Client: Which surface does this minibinder cover on its target, an MBL fold metallo-hydrolase from Lachnospiraceae?

The target sequence: MEINGLIIESVVVGSVGTNCYIVHKKDSEHCFVVDPGDSGDKIANYIRDQKMILDHILLTHGHFDHIQGVRDLKNAIRCEICALDVEKELLSDARMNVSAMTGRPEELEADIWLHDGQQFESAGIAMKVIHTPGHTKGSCCYFLEEQKVLFSGDTLFMESVGRADLPTGNEKELMQSVREKVLTLPSETKVFSGHGPSTSIEYEQANNPYA

The starting binder: MSEEEEEAEELIAIMIYILKRMIENDEDGEDKDEIKRQYERAMEFIKENNLPEEIAEAIKKMYKRYKEKNQ

The two are predicted to dock like this:
């Protein structure tokens, strides 16, 4: 999909169906990947076949279905893992991130720890890191202000929100994050979630039961 | 209920959720082996933690329906 000068490739990975995004500016050879939840070798092969350079892996949060492709991808292509600093404990603990319950435990450490409100750049694309606790305590969204794109992870879905009953989850915080930090973004912002179809802030303001 | 019993019940609920999501996502039957391994993990966890038979029966029904649909 092309939107405001970005090319966004969406690949559904893993046995629970996670949206992995491969993102680059039109005519750029640099990309970043959001939430490589599985199939890291296949993702690496795609990037190589497109003759692209992978700058960063951006994690929205540390649950198993968003991280189980990270190790293979990083082993195949030199890149740096980015995650919000608050997610550090969950990423490093296979029980907290639920990977232990799948028989494929993962314990990760980011190369770059991001902070709430940080302006960050990857693949020539500027973004704002927004801490949106509730699904996990260290969940974040990546807001591409110039392109009007949001990677929401498991905080906001089309007509739904993430669950808040797994380790480090908190329903009150999730509702606050959705209502005060996400649904307050510019209404035309296109939302690419961790699972299911894309949506917009305008659509969810009108149609989300949790709005 | 003891702290250990509450934790085991929380963990099996998570394992059941994962299994359910795997089954729902596997429309083409391409993940049969992974789903079987997750089913077996959940059943072994129930046995090791002496969890109620009702939980085991619910999981068995879910897996049986999946197997019948993907014959």
């Amino acid at each position: 999909m092309e939107i405001n000068g970005l090319i966004i490739e969406s690949v559904v990975v893993g046995s629970v169906g996670t949206n992995c995004y491969i993102v680059h500016k039109k005519d750029s050879e640099h990309c970043f990947v959001v939430d490589p939840g599985d199939s890291g070798d296949k993702i690496a092969n795609y990037i190589r076949d497109q003759k692209m350079i992978l700058d960063h892996i951006l994690l929205t949060h540390g649950h198993f279905d968003h991280i189980q492709g990270v190790r293979d991808l990083k082993n195949a292509i030199r890149c740096e893992i980015c995650a919000l600093d608050v997610e550090k404990e969950l990423l490093s603990d296979a029980r907290m991130n639920v990977s232990a319950m799948t028989g494929r435990p993962e314990e990760l450490e980011a190369d770059i720890w991001l902070h709430d409100g940080q302006q960050f750049e990857s693949a020539g694309i500027a973004m704002k890191v927004i801490h949106t606790p509730g699904h996990t305590k260290g969940s974040c969204c990546y807001f591409l202000e110039e392109q009007k794109v949001l990677f929401s992870g498991d905080t906001l879905f089309m007509e739904s929100v993430g669950r808040a009953d797994l380790p480090t989850g908190n329903e009150k915080e999730l509702m606050q994050s959705v209502r005060e930090k996400v649904l307050t973004l510019p209404s035309e912002t296109k939302v690419f979630s961790g699972h299911g179809p894309s949506t917009s802030i305008e659509y969810e303001q009108a149609n989300n039961p949790y709005a | 209920m003891s702290e250990e019993e509450e934790e085991a019940e929380e963990l099996i609920a998570i394992m059941i959720y994962i299994l359910k999501r795997m089954i729902e996502n596997d429309e083409d039957g391409e993940d049969k082996d992974e789903i079987k391994r997750q089913y077996e993990r959940a059943m072994e966890f129930i046995k090791e933690n002496n969890l109620p038979e009702e939980i085991a029966e619910a999981i068995k029904k879910m897996y049986k329906r999946y197997k019948e649909k993907n014959q």

Consultant: Two binder helices cover a helical patch around target Met101 and loops bearing target Ser15, Val16, Phe64 and Leu166. All structures and binding changes here come from computed predictions, not measurements. Each mutant is compared with the baseline, the best design so far.

Client: Binder Tyr17 rests against target Arg163, while binder Arg21 and Arg41 hydrogen-bond to the target backbone at Val16 and Thr102. Say we engineer in p.Tyr17Ala, p.Arg21Glu and p.Arg41Ile. Predicted gain, loss, or no real change in binding?

Consultant: A predicted loss. Both hydrogen bonds disappear, and the new alanine and isoleucine only graze the target. Glutamate still meets target Val16 but lacks arginine's donor groups. Any of these changes could contribute.

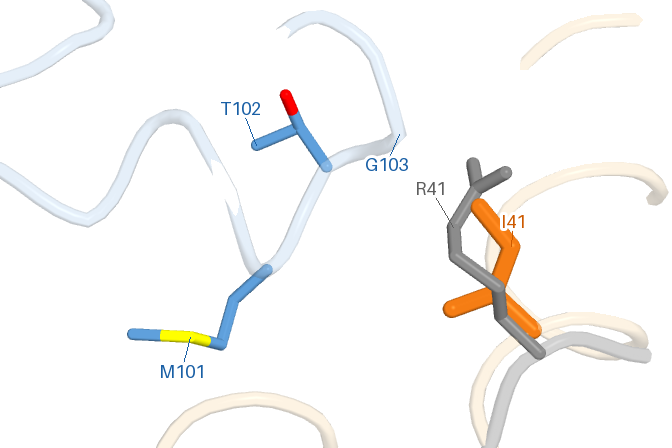
Replacement p.Arg41Ile beside target Met101, Thr102 and Gly103, with the old side chain gray, the new one orange and target residues blue. In every panel, a dashed line is a polar contact in that particular model; the text goes by what most predictions agree on, which may be fewer bonds.

Client: Binder Ile18 nestles against target Phe64, Val98 and Met101, and binder Met22 against target Ser15. Do p.Ile18Phe and p.Met22Phe compromise predicted binding?

Consultant: Yes, severely. No reliable bound arrangement emerges. One or both rigid rings may be too bulky here.

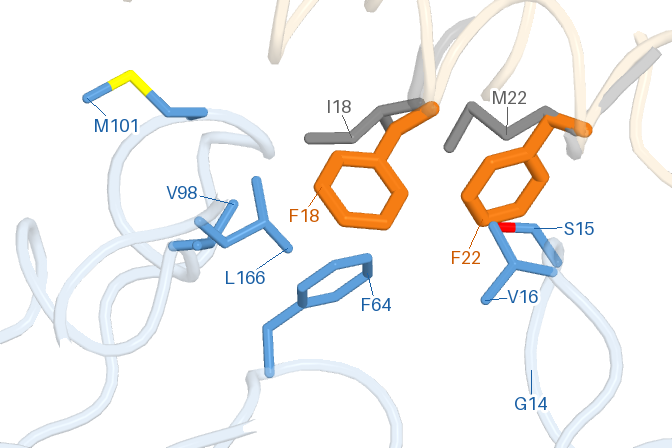
Replacements p.Ile18Phe and p.Met22Phe laid onto the earlier design's pose, near target Ser15, Phe64 and Met101.

Client: Take those two positions again, plus binder Tyr17 beside target Arg163. Can a mutant with p.Tyr17Trp, p.Ile18Trp and p.Met22Ser out-bind the baseline?

Consultant: No, it is predicted to fall far short, and its placement is uncertain. Tryptophan may overfill the hydrophobic patch at target Phe64, though the replacements can't be judged separately.

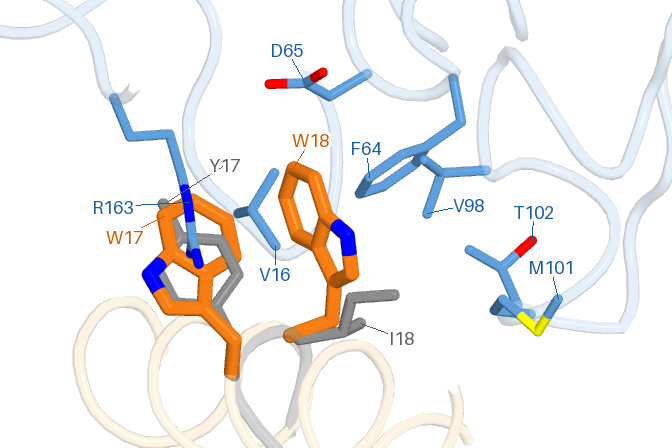
Replacements p.Ile18Trp and p.Tyr17Trp laid onto the earlier design's pose, near target Phe64, Met101 and Arg163.

Client: Binder Ile14 touches target Met101 and Leu166, and binder Glu34 grazes target Ser15 and Arg104. With p.Ile14Tyr and p.Glu34Arg, do we expect gain, loss, or no real change?

Consultant: No real change, so the baseline stays. Tyrosine additionally reaches target Val98 and Pro167. Arginine hydrogen-bonds to target Ser15 and forms a salt bridge with target Asp38, but repulsion from target Arg104 may offset these additions.

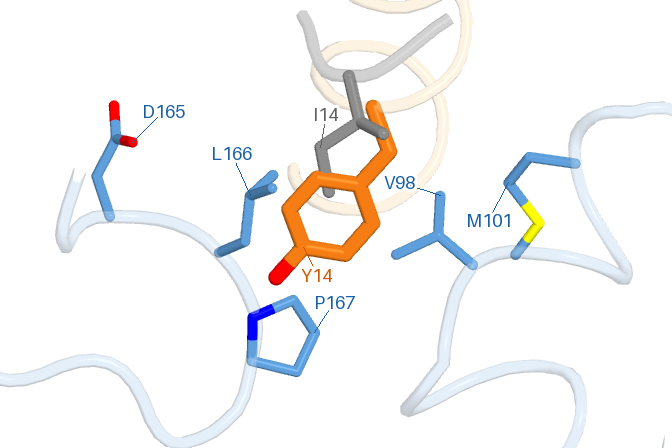
Replacement p.Ile14Tyr among target Val98, Met101, Leu166 and Pro167.

Client: Binder Glu7 forms a salt bridge with target Arg95. Does p.Glu7Asp, together with p.Ile14Trp beside target Met101 and Leu166, compromise modelled binding?

Consultant: Yes, it does. The shorter aspartate makes no lasting contact, and tryptophan lies against target Val98, Leu166 and Pro167 but leaves Met101. Either lost interaction could matter.

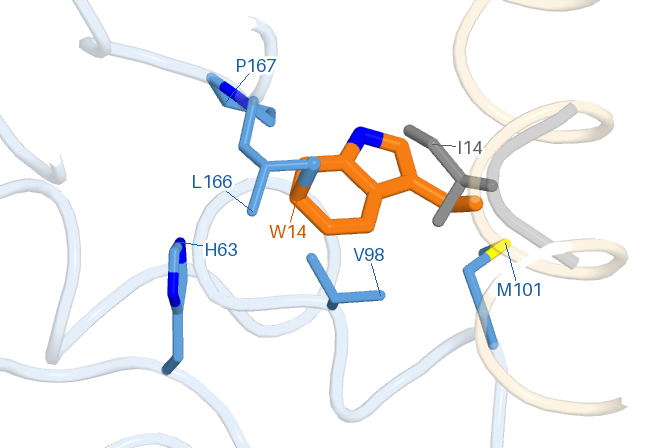
Replacement p.Ile14Trp among target Val98, Met101, Leu166 and Pro167.

Client: Binder Glu6 has no stable contact, binder Leu11 touches target Met101, and binder Asp31, in a loop, brushes target Ser15. Can the p.Glu6Lys, p.Leu11Met and p.Asp31Asn mutant out-bind the baseline?

Consultant: Yes, it is predicted to, and all three replacements carry forward. Their contacts are essentially unchanged and don't explain the gain.

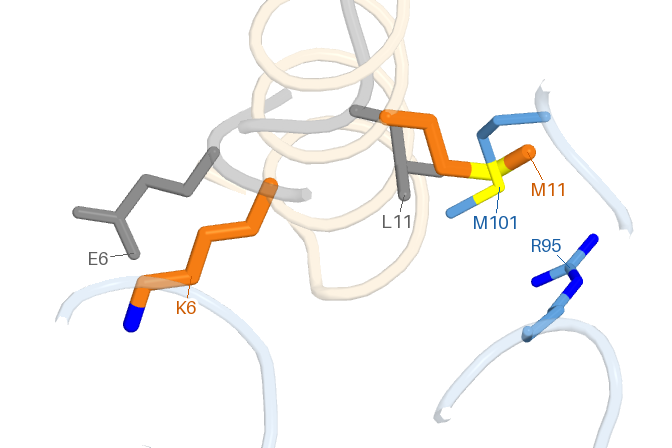
Replacements p.Leu11Met and p.Glu6Lys, shown with target Arg95 and Met101.

Client: Binder Arg21 and Gln38 hydrogen-bond to the target backbone at Val16 and Met101. Say we introduce p.Arg21Trp and p.Gln38Met. Gain, loss, or neither?

Consultant: No real change in predicted binding, so neither is kept. Tryptophan lies against target Val16 and His195, and methionine against target Met101. That packing may compensate for the lost hydrogen bonds.

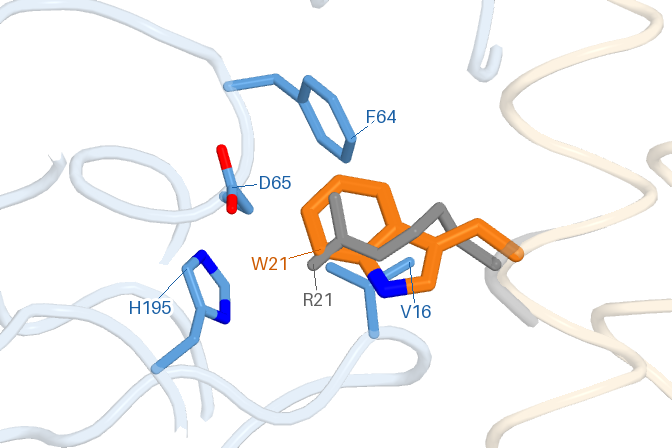
Replacement p.Arg21Trp near target Val16, Phe64 and His195.

Client: Binder Ile18 now contacts target Phe64 and Met101, and binder Met22 still meets target Ser15. Do p.Ile18Ala and p.Met22Phe compromise expected binding?

Consultant: Yes, greatly, leaving no dependable docking geometry. Alanine may leave a hydrophobic gap, but the phenylalanine, present in an earlier large loss too, could also be responsible.

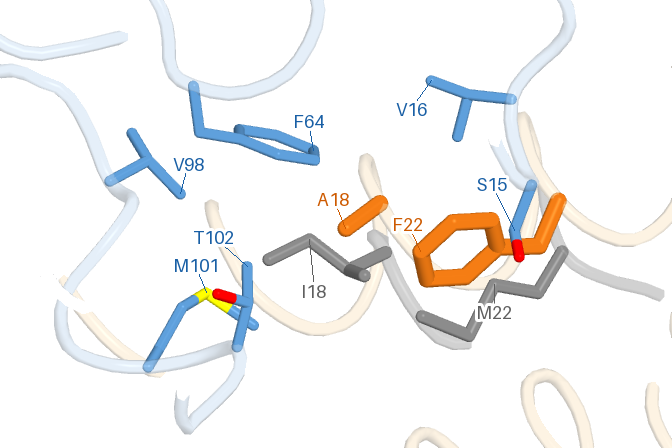
Replacements p.Ile18Ala and p.Met22Phe near target Ser15, Phe64 and Met101.

Client: Binder Asn25 and Arg41 hydrogen-bond to the target backbone at Ser15 and Thr102, and binder Glu34 skims that serine. Can p.Asn25Leu, p.Glu34Arg and p.Arg41His together beat the baseline?

Consultant: No, predicted binding falls short. Leucine touches target Val16, histidine makes only glancing contacts, and both backbone bonds vanish, probably at a cost. Arginine again pairs with target Asp38 but sits near the positive target Arg104.

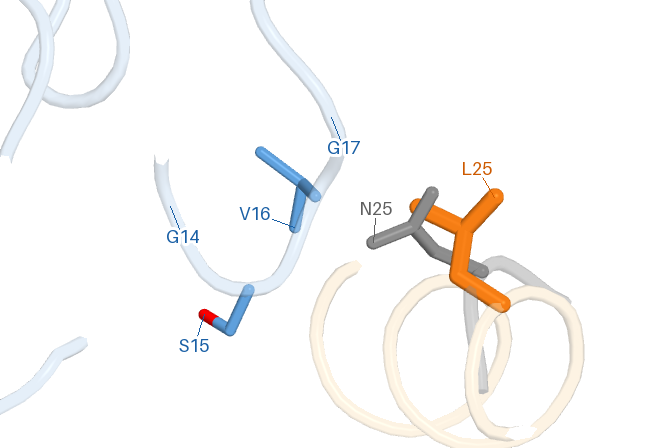
Replacement p.Asn25Leu beside the target loop from Gly14 to Gly17.

Client: Suppose we make p.Glu7Thr and p.Asn25Gly, where the old residues engage target Arg95 and target Ser15 and Val16, respectively. Gain, loss, or no real change?

Consultant: A large predicted loss. Neither new residue holds a contact, so a salt bridge and a hydrogen bond go together. Glycine may also loosen the binder's first helix.

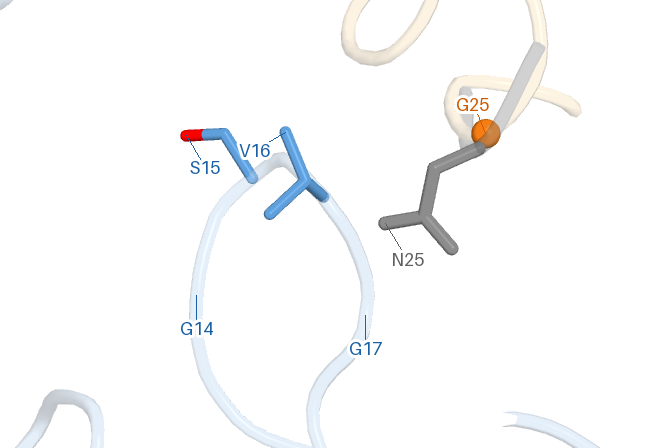
Replacement p.Asn25Gly beside target Ser15 and Val16.

Client: Binder Ile14 and Met15 both touch target Met101, while binder Glu34 just reaches target Ser15. Do p.Ile14Phe, p.Met15Leu and p.Glu34Ala compromise computed binding?

Consultant: Yes, badly, and no trustworthy complex is available to explain it. Tyrosine is tolerated at binder position 14 in another mutant, so a ring alone seems an insufficient reason. Branched leucine may fit less well than flexible methionine.

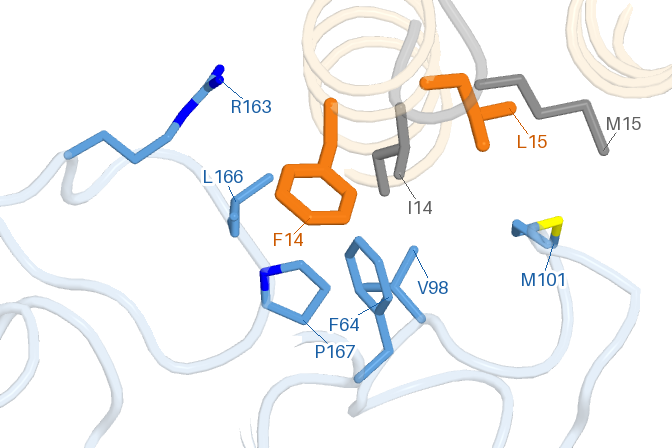
Replacements p.Ile14Phe and p.Met15Leu near target Val98, Met101 and Leu166.

Client: Binder Glu7 pairs with target Arg95, binder Glu34 brushes target Ser15, and binder Arg41 bonds to target Thr102. Can the p.Glu7Lys, p.Glu34Gln and p.Arg41Lys mutant out-bind the baseline?

Consultant: No, it falls far short in the prediction. Glutamine hydrogen-bonds to target Ser15, but binder Lys41 lies along target Met101 to Gly103 without the backbone bond. Binder Lys7 loses the salt bridge, and target Arg95 plausibly repels it.

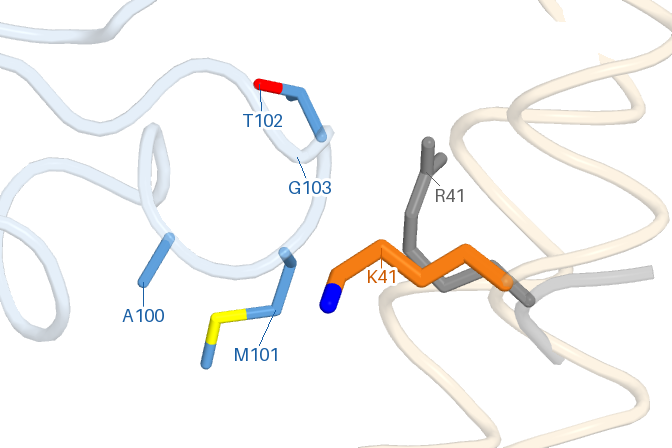
Replacement p.Arg41Lys beside target Met101, Thr102 and Gly103.

Client: Binder Met11 touches target Met101, and binder Gln38 bonds to that residue's backbone. Say we engineer in p.Met11Leu and p.Gln38Phe. Gain, loss, or little change?

Consultant: A large loss in modelled binding. Leucine keeps its contact, but phenylalanine gives up the hydrogen bond and leans on target Thr102. Binder Ile14 leaves target Met101, and binder Arg41 switches its bond from target Thr102 to Ala100, suggesting that the ring disturbs the surrounding fit.

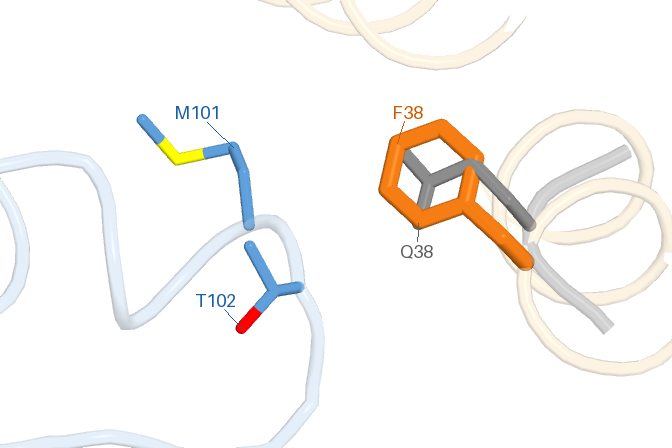
Replacement p.Gln38Phe beside target Met101 and Thr102.

Client: Binder Met15 and Gln38 engage target Met101, and binder Met22 meets target Ser15. Do p.Met15Leu, p.Met22Tyr and p.Gln38Tyr compromise predicted binding?

Consultant: Yes, heavily, and the binder can't be placed reliably. Crowding by the rings is plausible, but each replacement echoes one in another large loss, so none can be singled out.

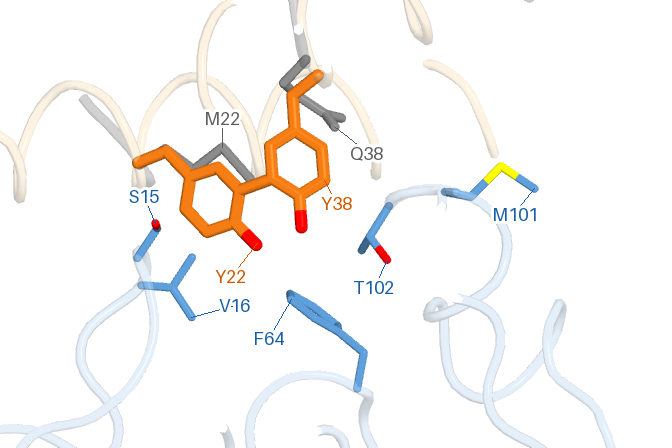
Replacements p.Met22Tyr and p.Gln38Tyr near target Ser15, Met101 and Thr102.

Client: Return to binder Glu7, paired with target Arg95, and binder Arg41, bonded to target Thr102. Can p.Glu7Asp with p.Arg41Phe out-bind the baseline?

Consultant: Yes, according to the prediction, and both join the baseline. This time aspartate keeps the salt bridge, while phenylalanine covers target Met101, Thr102 and Gly103. Binder Arg37 takes over the backbone bond to target Thr102, and binder Glu34 pairs with target Arg104. The flat ring may suit this stretch while its neighbors supply the polar contacts.

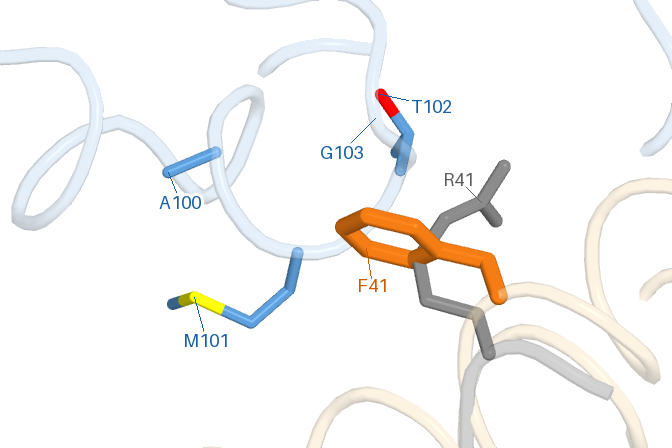
Replacement p.Arg41Phe beside target Met101, Thr102 and Gly103.

Client: Suppose we change those neighbors with p.Glu34Ile and p.Arg37Lys, adding p.Asn25Leu where asparagine bonds to target Ser15. Gain, loss, or no real change?

Consultant: A predicted loss. Isoleucine touches target Ser15 and leucine target Val16, while lysine finds no steady partner. The salt bridge and both backbone bonds go, as does binder Arg21's bond to target Val16. Nonpolar contact apparently can't substitute here.

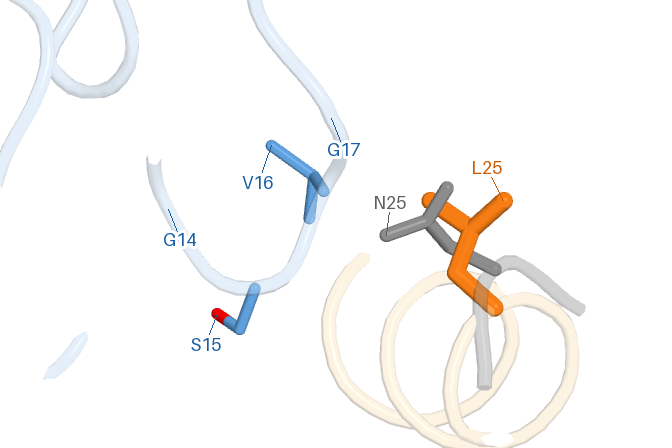
Replacement p.Asn25Leu near target Gly14, Ser15, Val16 and Gly17.

Client: Binder Met11 now touches target Arg95 and Met101, binder Ile14 target Met101 and Leu166, and binder Arg21 bonds to target Val16. Do p.Met11Leu, p.Ile14Val and p.Arg21Leu compromise expected binding?

Consultant: Yes, they do. Valine keeps the same partners, but binder Leu11 misses target Arg95, and binder Leu21 meets target Val16 without a hydrogen bond. The shorter side chains probably sacrifice useful reach.

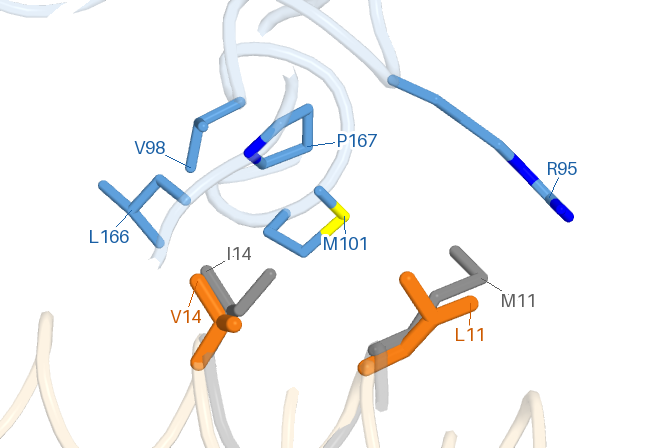
Replacements p.Ile14Val and p.Met11Leu near target Arg95, Met101 and Leu166.

Client: Which design comes out best overall?

Consultant: The one carrying p.Glu6Lys, p.Glu7Asp, p.Leu11Met, p.Asp31Asn and p.Arg41Phe. Its predicted binding is far better than the starting design's, and its interface is modelled with confidence.

Its sequence: MSEEEKDAEEMIAIMIYILKRMIENDEDGENKDEIKRQYEFAMEFIKENNLPEEIAEAIKKMYKRYKEKNQ

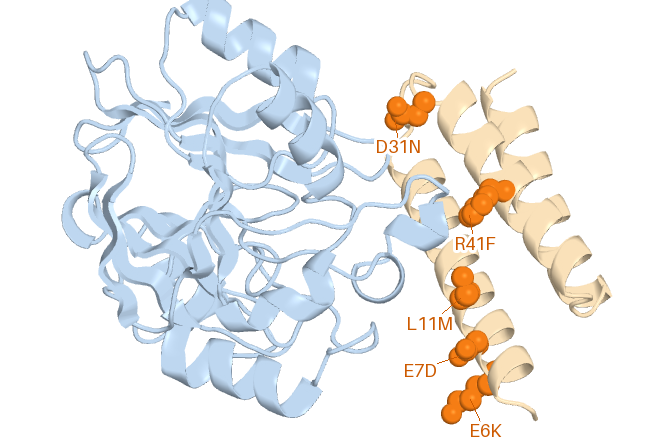
The whole final complex, with the target pale blue, the binder pale orange and side chains that differ from the start as orange spheres.

Client: So what does this target want from a binder?

Consultant: Every mutant combines replacements, so individual preferences are inferences. The predictions favor a hydrophobic center, with binder Met11, Ile14, Met15 and Ile18 surrounding target Met101 and extending to target Phe64 and Leu166. Binder Phe41 adds a ring over target Met101 to Gly103, and binder Met22 a flexible chain against target Ser15.

Around that center, they favor acids at binder positions 7 and 34, facing target Arg95 and Arg104. They also favor hydrogen-bond donors, with binder Arg21, Asn25, Arg37 and Gln38 reaching the target backbone at Val16, Ser15, Thr102 and Met101, respectively. Tryptophan at binder position 21 with methionine at 38 does about as well.

On the binder, they argue against rings at positions 18, 22 and 38, leucine at 15, removing the acid at 7, and giving up backbone hydrogen bonds without compensating contacts.